Binding a minibinder to an F5/8 type C domain

A tryptophan set in a loop is the most distinctive residue of this site on an F5/8 type C domain-containing protein from Neopterygii. Facing it is a minibinder of 63 residues. All structures and binding effects described here are computed predictions, and none has been measured.

The target sequence is: MITLSWLKNIIDDNTATFWMSTGMFPQEFIIRFAESMKIAHVTMHCYNVKTLKIEKSISDDATDFEPISEKEFEHIEGHLQTNNIPLVGTTATHLRFIVTSGYEHFISVHRVSVGG

The starting binder sequence is: SSSFVELYLIFRFKKGGPGPSIDELKKIIENQAKSSKLFKSYKITPIKLSDYTIRFKIEAILN

Structure prediction before any mutation:
């Protein structure tokens, strides 16, 4: 299991996130694994995310992405969203996360966990 | 054992709007990476994709 967390402490009130939008969608980030990985699920902890697309690549570099999931997250006003996204049968060297819309002027991503 | 990961963060700016410079964004990312106990080490490389889009490549070894 690979877990990426930008924020460790809720009381760390600076920018609060590693991924802060200024209202410009889409917001995207890519995770590259050390080697091809069999993926069963992704867990995402975030604020104000409405629509998320996930794409994968099996290339050596961050190219040739194909869509594998699209989700709409439940609006939890003022609270952290936690979403588990099943991706059984997915093998990838890269995952691309594309937040296409949000419930507010900004979104934040606090943690992404990739599990096989 | 240590795990290696590459992250790509893509920032988009409004044309003509106020926004942080590449150096300001890099400092924000560095501060976040430093305060996170997930990374044993990291290297951050900015790549300007267009006048309004910047990608940061983060090469990191996880704890």
């Amino acid at each position: 299991m690979i877990t990426l967390s930008w924020l460790k402490n809720i009381i760390d009130d600076n920018t609060a996130t590693f991924w802060m939008s200024t209202g410009m969608f889409p917001q995207e980030f890519i995770i590259r694994f050390a080697e091809s990985m069999k993926i069963a699920h992704v867990t995402m902890h975030c604020y104000n995310v409405k629509t998320l697309k996930i794409e994968k690549s099996i290339s050596d570099d961050a190219t040739d992405f194909e869509p594998i999931s699209e989700k709409e997250f439940e609006h939890i006003e003022g609270h952290l969203q936690t979403n588990n996204i099943p991706l059984v049968g997915t093998t990838a060297t890269h995952l691309r996360f594309i937040v296409t819309s949000g419930y507010e002027h900004f979104i934040s991503v606090h943690r992404v966990s990739v599990g096989g | 054992s240590s795990s290696f990961v590459e992250l790509y963060l893509i920032f988009r700016f409004k044309k003509g709007g106020p926004g942080p410079s590449i150096d300001e964004l890099k400092k924000i990312i560095e501060n976040q990476a430093k305060s996170s106990k997930l990374f044993k080490s990291y290297k951050i490389t900015p790549i300007k994709l267009s006048d309004y889009t910047i990608r940061f490549k983060i090469e990191a070894i996880l704890n």

At the start, that tryptophan, target Trp6, meets binder Gln32 and Ile58. The binder's first strand pairs with a target strand, with backbone hydrogen bonds from binder Glu6, Tyr8 and Ile10 to target Arg32, Ile30 and Glu28, respectively. Each round mutates the current lead, the best binder so far, and is compared with it.

1. What does Phe11→Tyr do to affinity for the target? It raises the predicted affinity, and the variant becomes the current lead. Either ring at this first-strand position rests against target Trp19, and binder Ser36 now meets target Trp6 as well. Tyrosine preserves the aromatic packing and adds a hydroxyl, which may suit partly polar surroundings, though no new hydrogen bond appears.

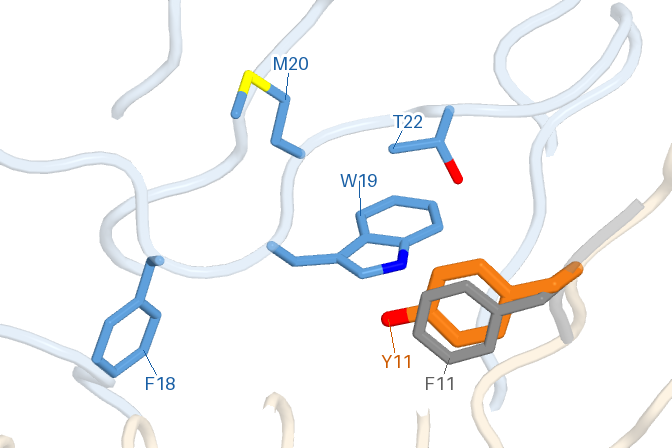
Phe11→Tyr is shown with the old side chain in gray, the new one in orange, and target Phe18, Trp19, Met20 and Thr22 in blue. The close-ups each come from a single predicted structure, whose polar contacts are dashed; some don't hold up in repeat predictions, and the text doesn't count them.

2. Does the variant with Ile10→Lys and Tyr11→Arg hold the target more tightly? Seemingly not; its modelled grip loosens greatly, and both mutations are dropped. In the current lead, binder Ile10 lies against target Glu28 and Ile30, and binder Tyr11 against target Trp19. The variant cannot be placed reliably on the target. Flexible, charged side chains probably replace that packing poorly, but the effect of each is unknown.

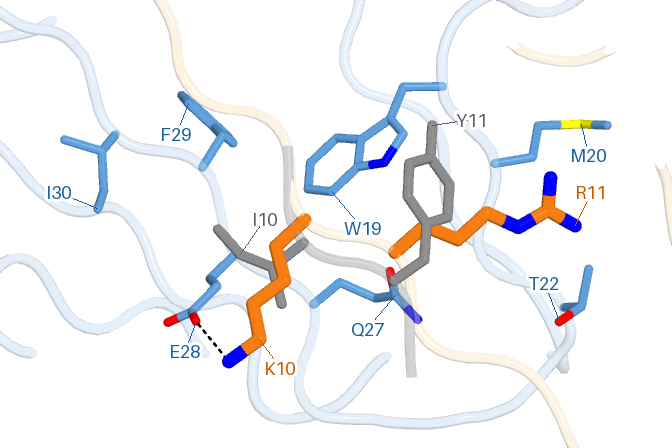
Ile10→Lys and Tyr11→Arg are shown with target residues including Trp19, Glu28 and Ile30.

3. True or false: Leu9→Tyr with Leu38→Ser strengthens binding? False; predicted binding gets weaker, and the current lead stands. On the binder's first strand, Leu9 only grazes target Glu28 and Phe29, whereas tyrosine reaches target Trp19 and hydrogen-bonds to target Ser21. In a binder loop, Ser38 gives up the leucine's contact with target Leu4 and Ser5. The binder shifts, parting its Ile10 from target Ile30 and its Tyr11 from target Trp19, losses that may outweigh the gains.

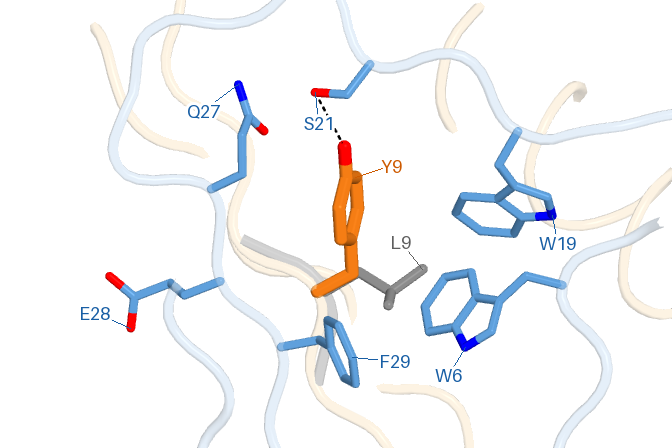
Leu9→Tyr is shown with target residues including Trp19, Ser21, Glu28 and Phe29.

4. What is the impact of Lys15→Pro and Ile29→His on binding strength? Computed binding strength increases, and both are carried forward. Binder position 15, in a loop, has no lasting target contact in either form. On the helix, His29 brushes target Trp19 where isoleucine made no steady contact, while binder Ser36 and Phe39 lose touch with target Trp6. Proline might stiffen the loop, but the contacts do not explain the gain.

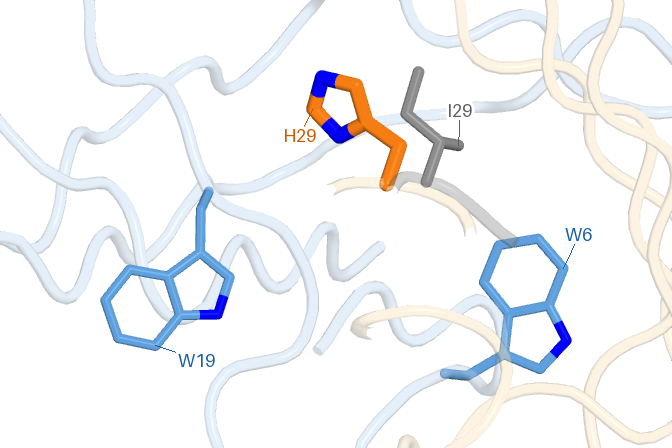
Ile29→His is shown with target Trp6 and Trp19.

5. What does Leu7→Met do to affinity? It reduces the predicted affinity, so leucine stays. This first-strand side chain sits against target Ile31 as leucine and against target Phe18 as methionine. Both are hydrophobic, but the branched, less flexible leucine may fit this patch better.

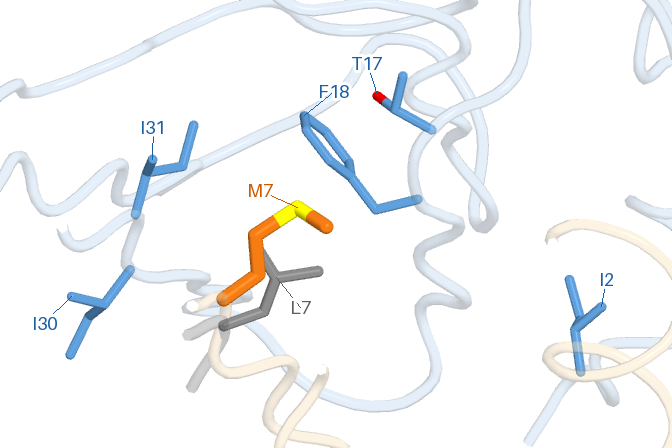
Leu7→Met is shown with target residues including Phe18 and Ile31.

6. Does the Leu38→Val variant hold on more tightly? Seemingly not; its modelled grip stays similar, and the current lead is retained. In that design, binder Leu38 sits in a loop without a steady partner on the target. Valine settles against target Ser5, but contact with this small polar residue apparently adds little.

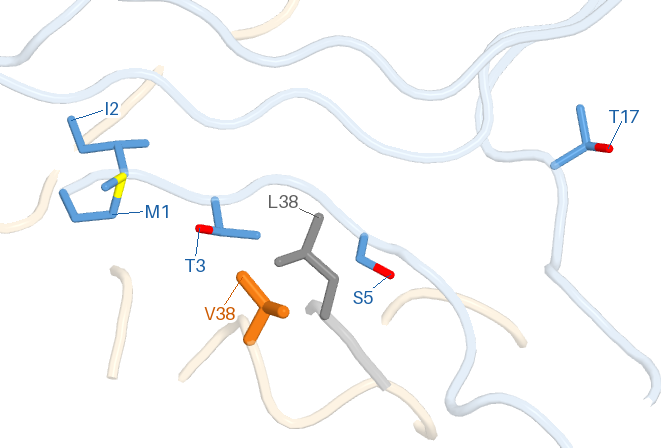
Leu38→Val is shown with target residues including Ile2, Thr3 and Ser5.

7. True or false: Phe4→Leu strengthens binding? False; binding is predicted to weaken, and the mutation is set aside. Near the beginning of the binder's first strand, both side chains only skim target Ala34, so the contacts leave the loss unexplained. Aromatic residues generally favor strands more than leucine does, which may matter here.

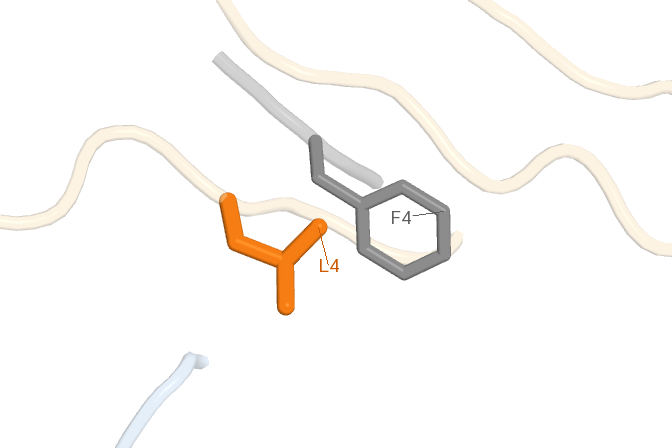
Phe4→Leu is shown with no target residue close enough to be drawn.

8. How does Gln32→Val affect binding strength? Computed binding strength decreases, so glutamine remains. On the binder's helix, Gln32 makes only glancing contact with target Phe18 in the current lead. Valine presses against target Trp6, and the binder moves on the target. A short, beta-branched residue is a poor helix former, and its new hydrophobic contact may come at the expense of the wider fit.

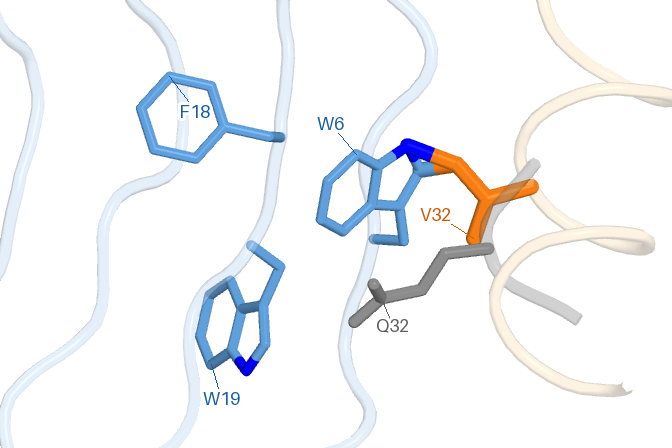
Gln32→Val is shown with target Trp6, Phe18 and Trp19.

9. What happens to affinity with Tyr11→Leu? Predicted affinity falls sharply, and tyrosine is kept. Binder Tyr11 lightly touches target Trp19, Met20 and Thr22 in the current lead, while leucine finds no stable contact and the binder changes position. Light as those contacts are, the reach and flat face of an aromatic ring seem to help seat the strand.

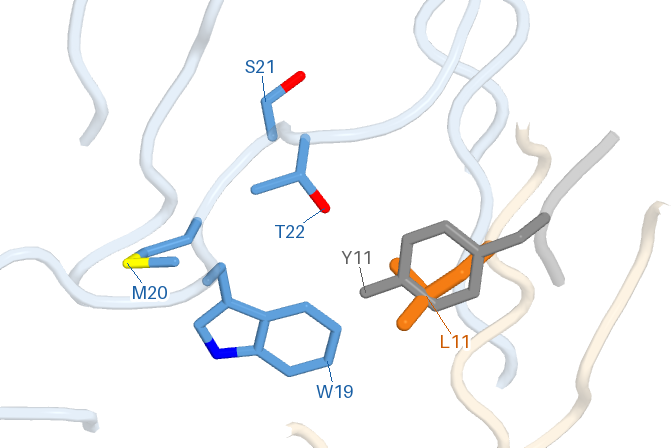
Tyr11→Leu is shown with target Trp19, Met20, Ser21 and Thr22.

10. Does the variant with Lys14→Pro and Leu38→Asp grip more tightly? Seemingly not; its predicted hold is about the same, and neither loop mutation is adopted. Binder Pro14 leans on target Met24 as the lysine does, and binder Asp38, like the leucine, has no regular partner. Binder Gln32 gains contact with target Trp6. Both positions appear tolerant, though opposing effects could be cancelling.

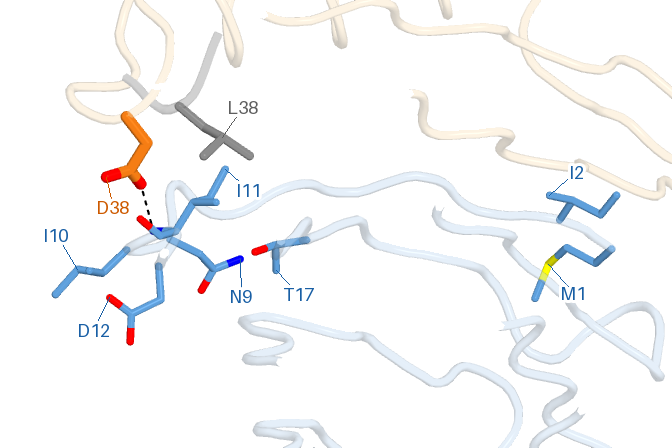
Leu38→Asp is shown with target residues including Met1, Ile2, Asn9 and Asp12.

11. True or false: Ser3→Gln with Lys37→Ile strengthens binding? False; computed binding gets far weaker, and both are discarded. In the current lead, binder Ser3 on the first strand just grazes target Leu4, and binder Lys37 in a loop has no persistent contact. The variant has no dependable bound arrangement. Such sparse contacts do not account for so large a loss, and neither mutation can be singled out.

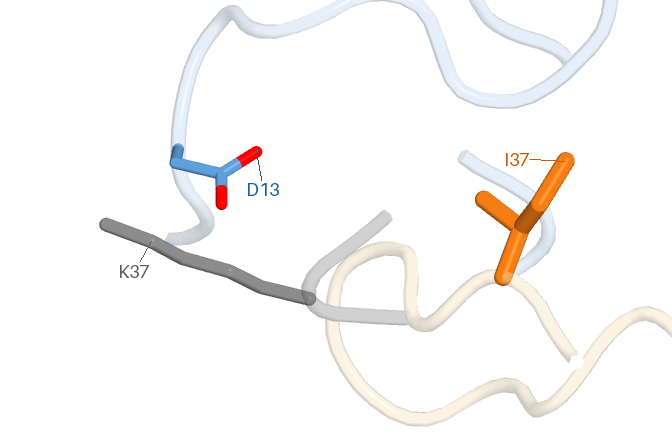
Lys37→Ile is shown near target Asp13, with the variant laid onto the earlier design's pose.

12. What is the impact of Ala60→Ile on binding strength? Predicted binding strength increases, making this the current lead. On the binder's third strand, alanine has no steady target contact, while isoleucine just reaches target Leu4. Binder Gln32, Leu38 and Leu62 gain contacts with target Trp6, Thr3 and Ile2, respectively, although binder Leu7 leaves target Ile31. A larger hydrophobic residue that favors strands plausibly helps the surrounding surface settle against the target.

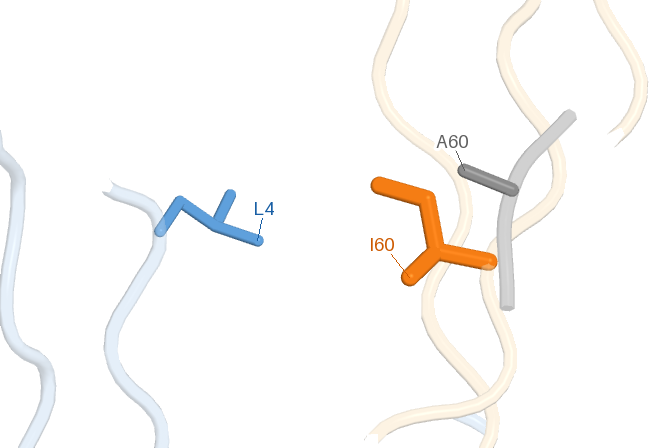
Ala60→Ile is shown with target Leu4.

13. What do His29→Glu and Ser36→Leu do to affinity? They greatly reduce the predicted affinity, and neither is kept. On the binder's helix, His29 brushes target Trp6 and Phe18, while glutamate brushes only the tryptophan. In the binder's loop, Leu36 trades the serine's hydrogen bond to the backbone of target Ser5 for contact with target Leu7. The binder shifts, its Phe4 losing the backbone bond to target Ala34 and its Leu9 leaving target Trp19. Either mutation could be unseating it.

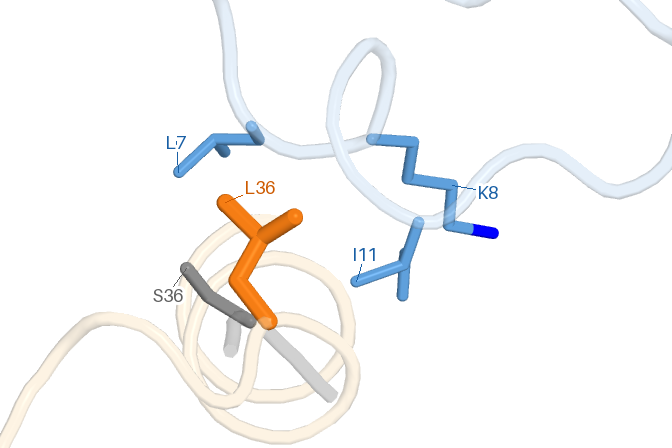
Ser36→Leu is shown with target Leu7, Lys8 and Ile11, with the old binder laid onto the new pose.

14. Does the Ile60→Gln variant hold the target more tightly? Seemingly not; its modelled grip is much looser, so isoleucine stays. Glutamine loses the light contact with target Leu4, and the first strand repositions: binder Val5 now forms a backbone bond with target Arg32, while binder Phe4 lets go of target Ala34. Binder Leu9 also leaves target Phe18. Together with round 12, this suggests that position 60 benefits from hydrophobic bulk, and that size alone is not enough.

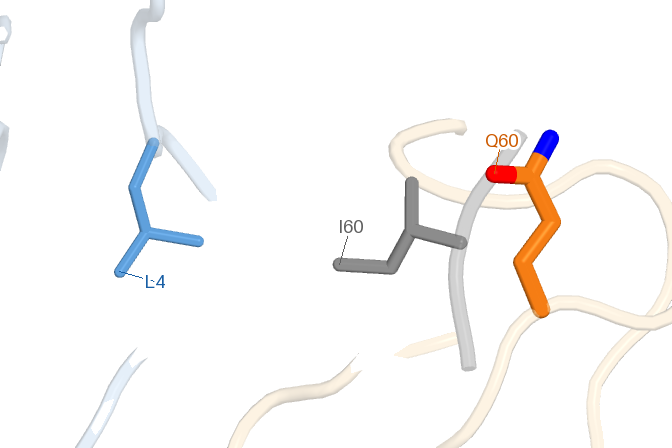
Ile60→Gln is shown with target Leu4.

15. True or false: Phe4→Tyr with Arg12→Lys strengthens binding? True; predicted binding improves, and both first-strand mutations join the current lead. Binder Tyr4 keeps the backbone bond and packing with target Ala34. Binder Lys12 keeps a backbone hydrogen bond to target Thr22, but lacks the arginine's bond to the backbone of target Pro26 and its salt bridge with target Glu28. The contacts offer no clear reason for the gain, and neither mutation can claim it alone.

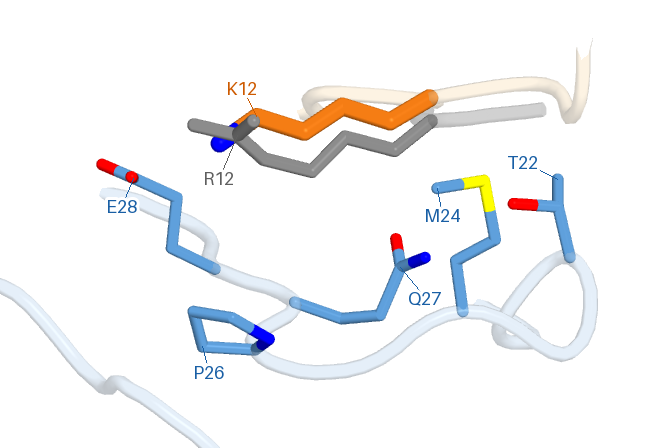
Arg12→Lys is shown with target residues including Thr22, Pro26 and Glu28.

16. How do Tyr4→Phe and Tyr11→Phe affect binding strength? Computed binding strength decreases, so both tyrosines remain. Without its hydroxyl, binder position 4 meets target Ala34 as before. Binder position 11 still rests on target Trp19 but no longer on target Thr22. That lost contact fits the preference for tyrosine in round 1, although position 4 may contribute too.

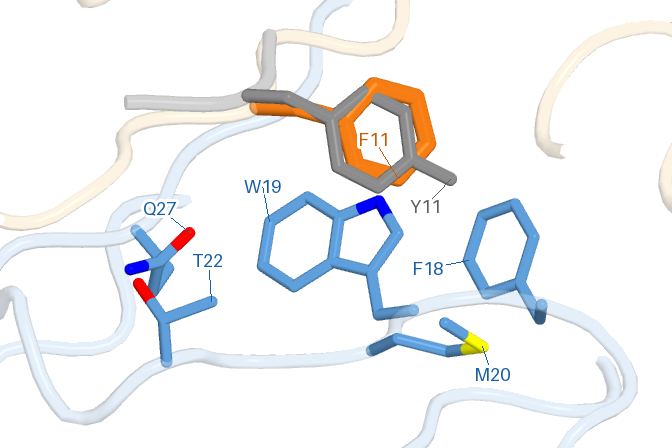
Tyr11→Phe is shown with target residues including Trp19 and Thr22.

17. What does Ser36→Trp do to affinity? It lowers the predicted affinity, and serine is retained. The large ring lies against target Ser5 and Trp6 but forfeits the hydrogen bond to the backbone of target Ser5. Binder Gln32 loses its hold on target Trp6 and Thr17, and binder Leu7 parts from target Phe18. As round 13 also suggests, this loop position seems suited to a small polar residue that leaves room for its neighbors.

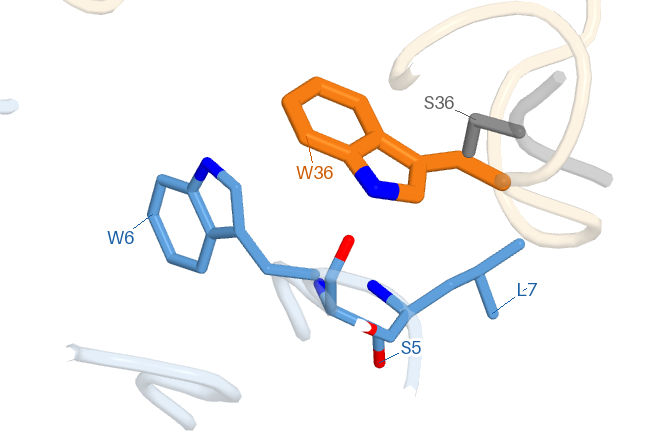
Ser36→Trp is shown with target Ser5, Trp6 and Leu7.

18. Does the Glu6→Tyr variant hold on more tightly? Seemingly not; its predicted grip loosens drastically, and glutamate stays. On the binder's first strand, tyrosine preserves the backbone bond and packing with target Arg32, but a neutral ring cannot form the glutamate's salt bridge. Binder Leu7 also loses contact with target Trp6. The missing charge pair is the likeliest cause.

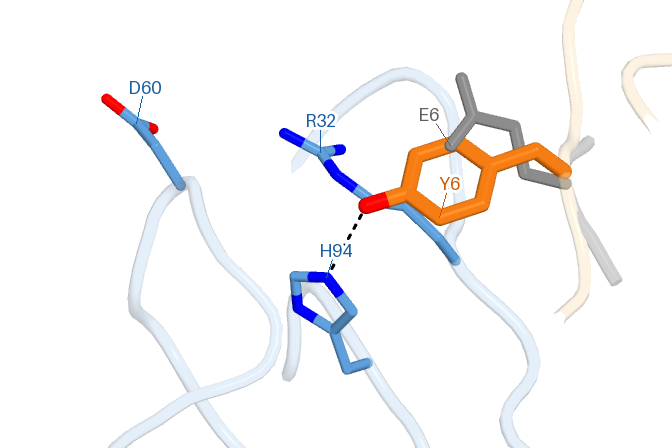
Glu6→Tyr is shown with target Arg32, Asp60 and His94.

19. True or false: Glu6→Phe with Leu7→Gln strengthens binding? False; modelled binding becomes far weaker, and the current lead is unchanged. In that design, binder Glu6 pairs with target Arg32, and binder Leu7 nestles among target Leu4, Trp6 and Phe18. No trustworthy placement emerges for the variant. Removing the charge and putting an amide in a hydrophobic patch could each do harm, but their effects are not separated here.

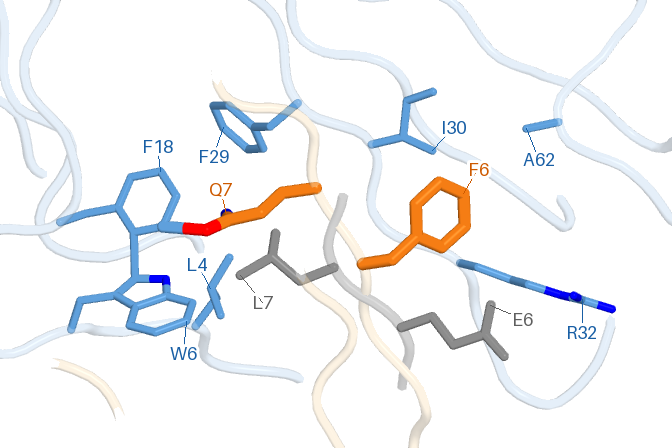
Glu6→Phe and Leu7→Gln are shown with target residues including Leu4, Trp6, Phe18 and Arg32.

The best design overall comes from round 15 and is predicted to bind far better than the start. It carries Phe4→Tyr, Phe11→Tyr, Arg12→Lys, Lys15→Pro, Ile29→His and Ala60→Ile.

Its sequence is: SSSYVELYLIYKFKPGGPGPSIDELKKIHENQAKSSKLFKSYKITPIKLSDYTIRFKIEIILN

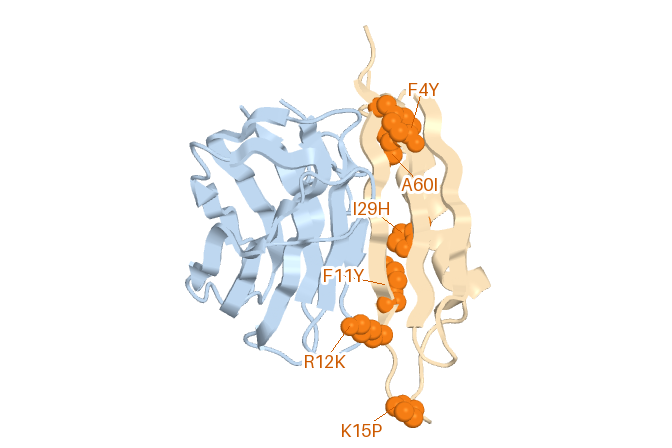
The whole final complex is shown with the target in pale blue, the binder in pale orange, and the side chains that differ from the start as orange spheres.

So what does this target want from a binder? The predictions favor a paired strand, with binder positions 4, 6, 8 and 10 bonded through the backbone to target Ala34, Arg32, Ile30 and Glu28. Along that binder strand, they favor an aromatic residue at 4, glutamate at 6 opposite target Arg32, leucine at 7 in the patch of target Leu4, Trp6 and Phe18, and tyrosine at 11 against target Trp19 and Thr22.

Beyond the strand, the favored design surrounds target Trp6 with binder Gln32, Ala33, Phe39 and Ile58. It keeps a small hydrogen-bonding serine at binder position 36 for the backbone of target Ser5, and a hydrophobic isoleucine at binder position 60. Binder loop positions 14 and 38 appear more forgiving.

On the binder, the predictions argue against losing the charge at 6 or the ring at 4 or 11, and against methionine at 7, valine at 32, bulk at 36 or a polar amide at 60. Placing positive charges at both 10 and 11 also fares badly. A new local contact tends not to pay when the binder has to shift on the target to make it.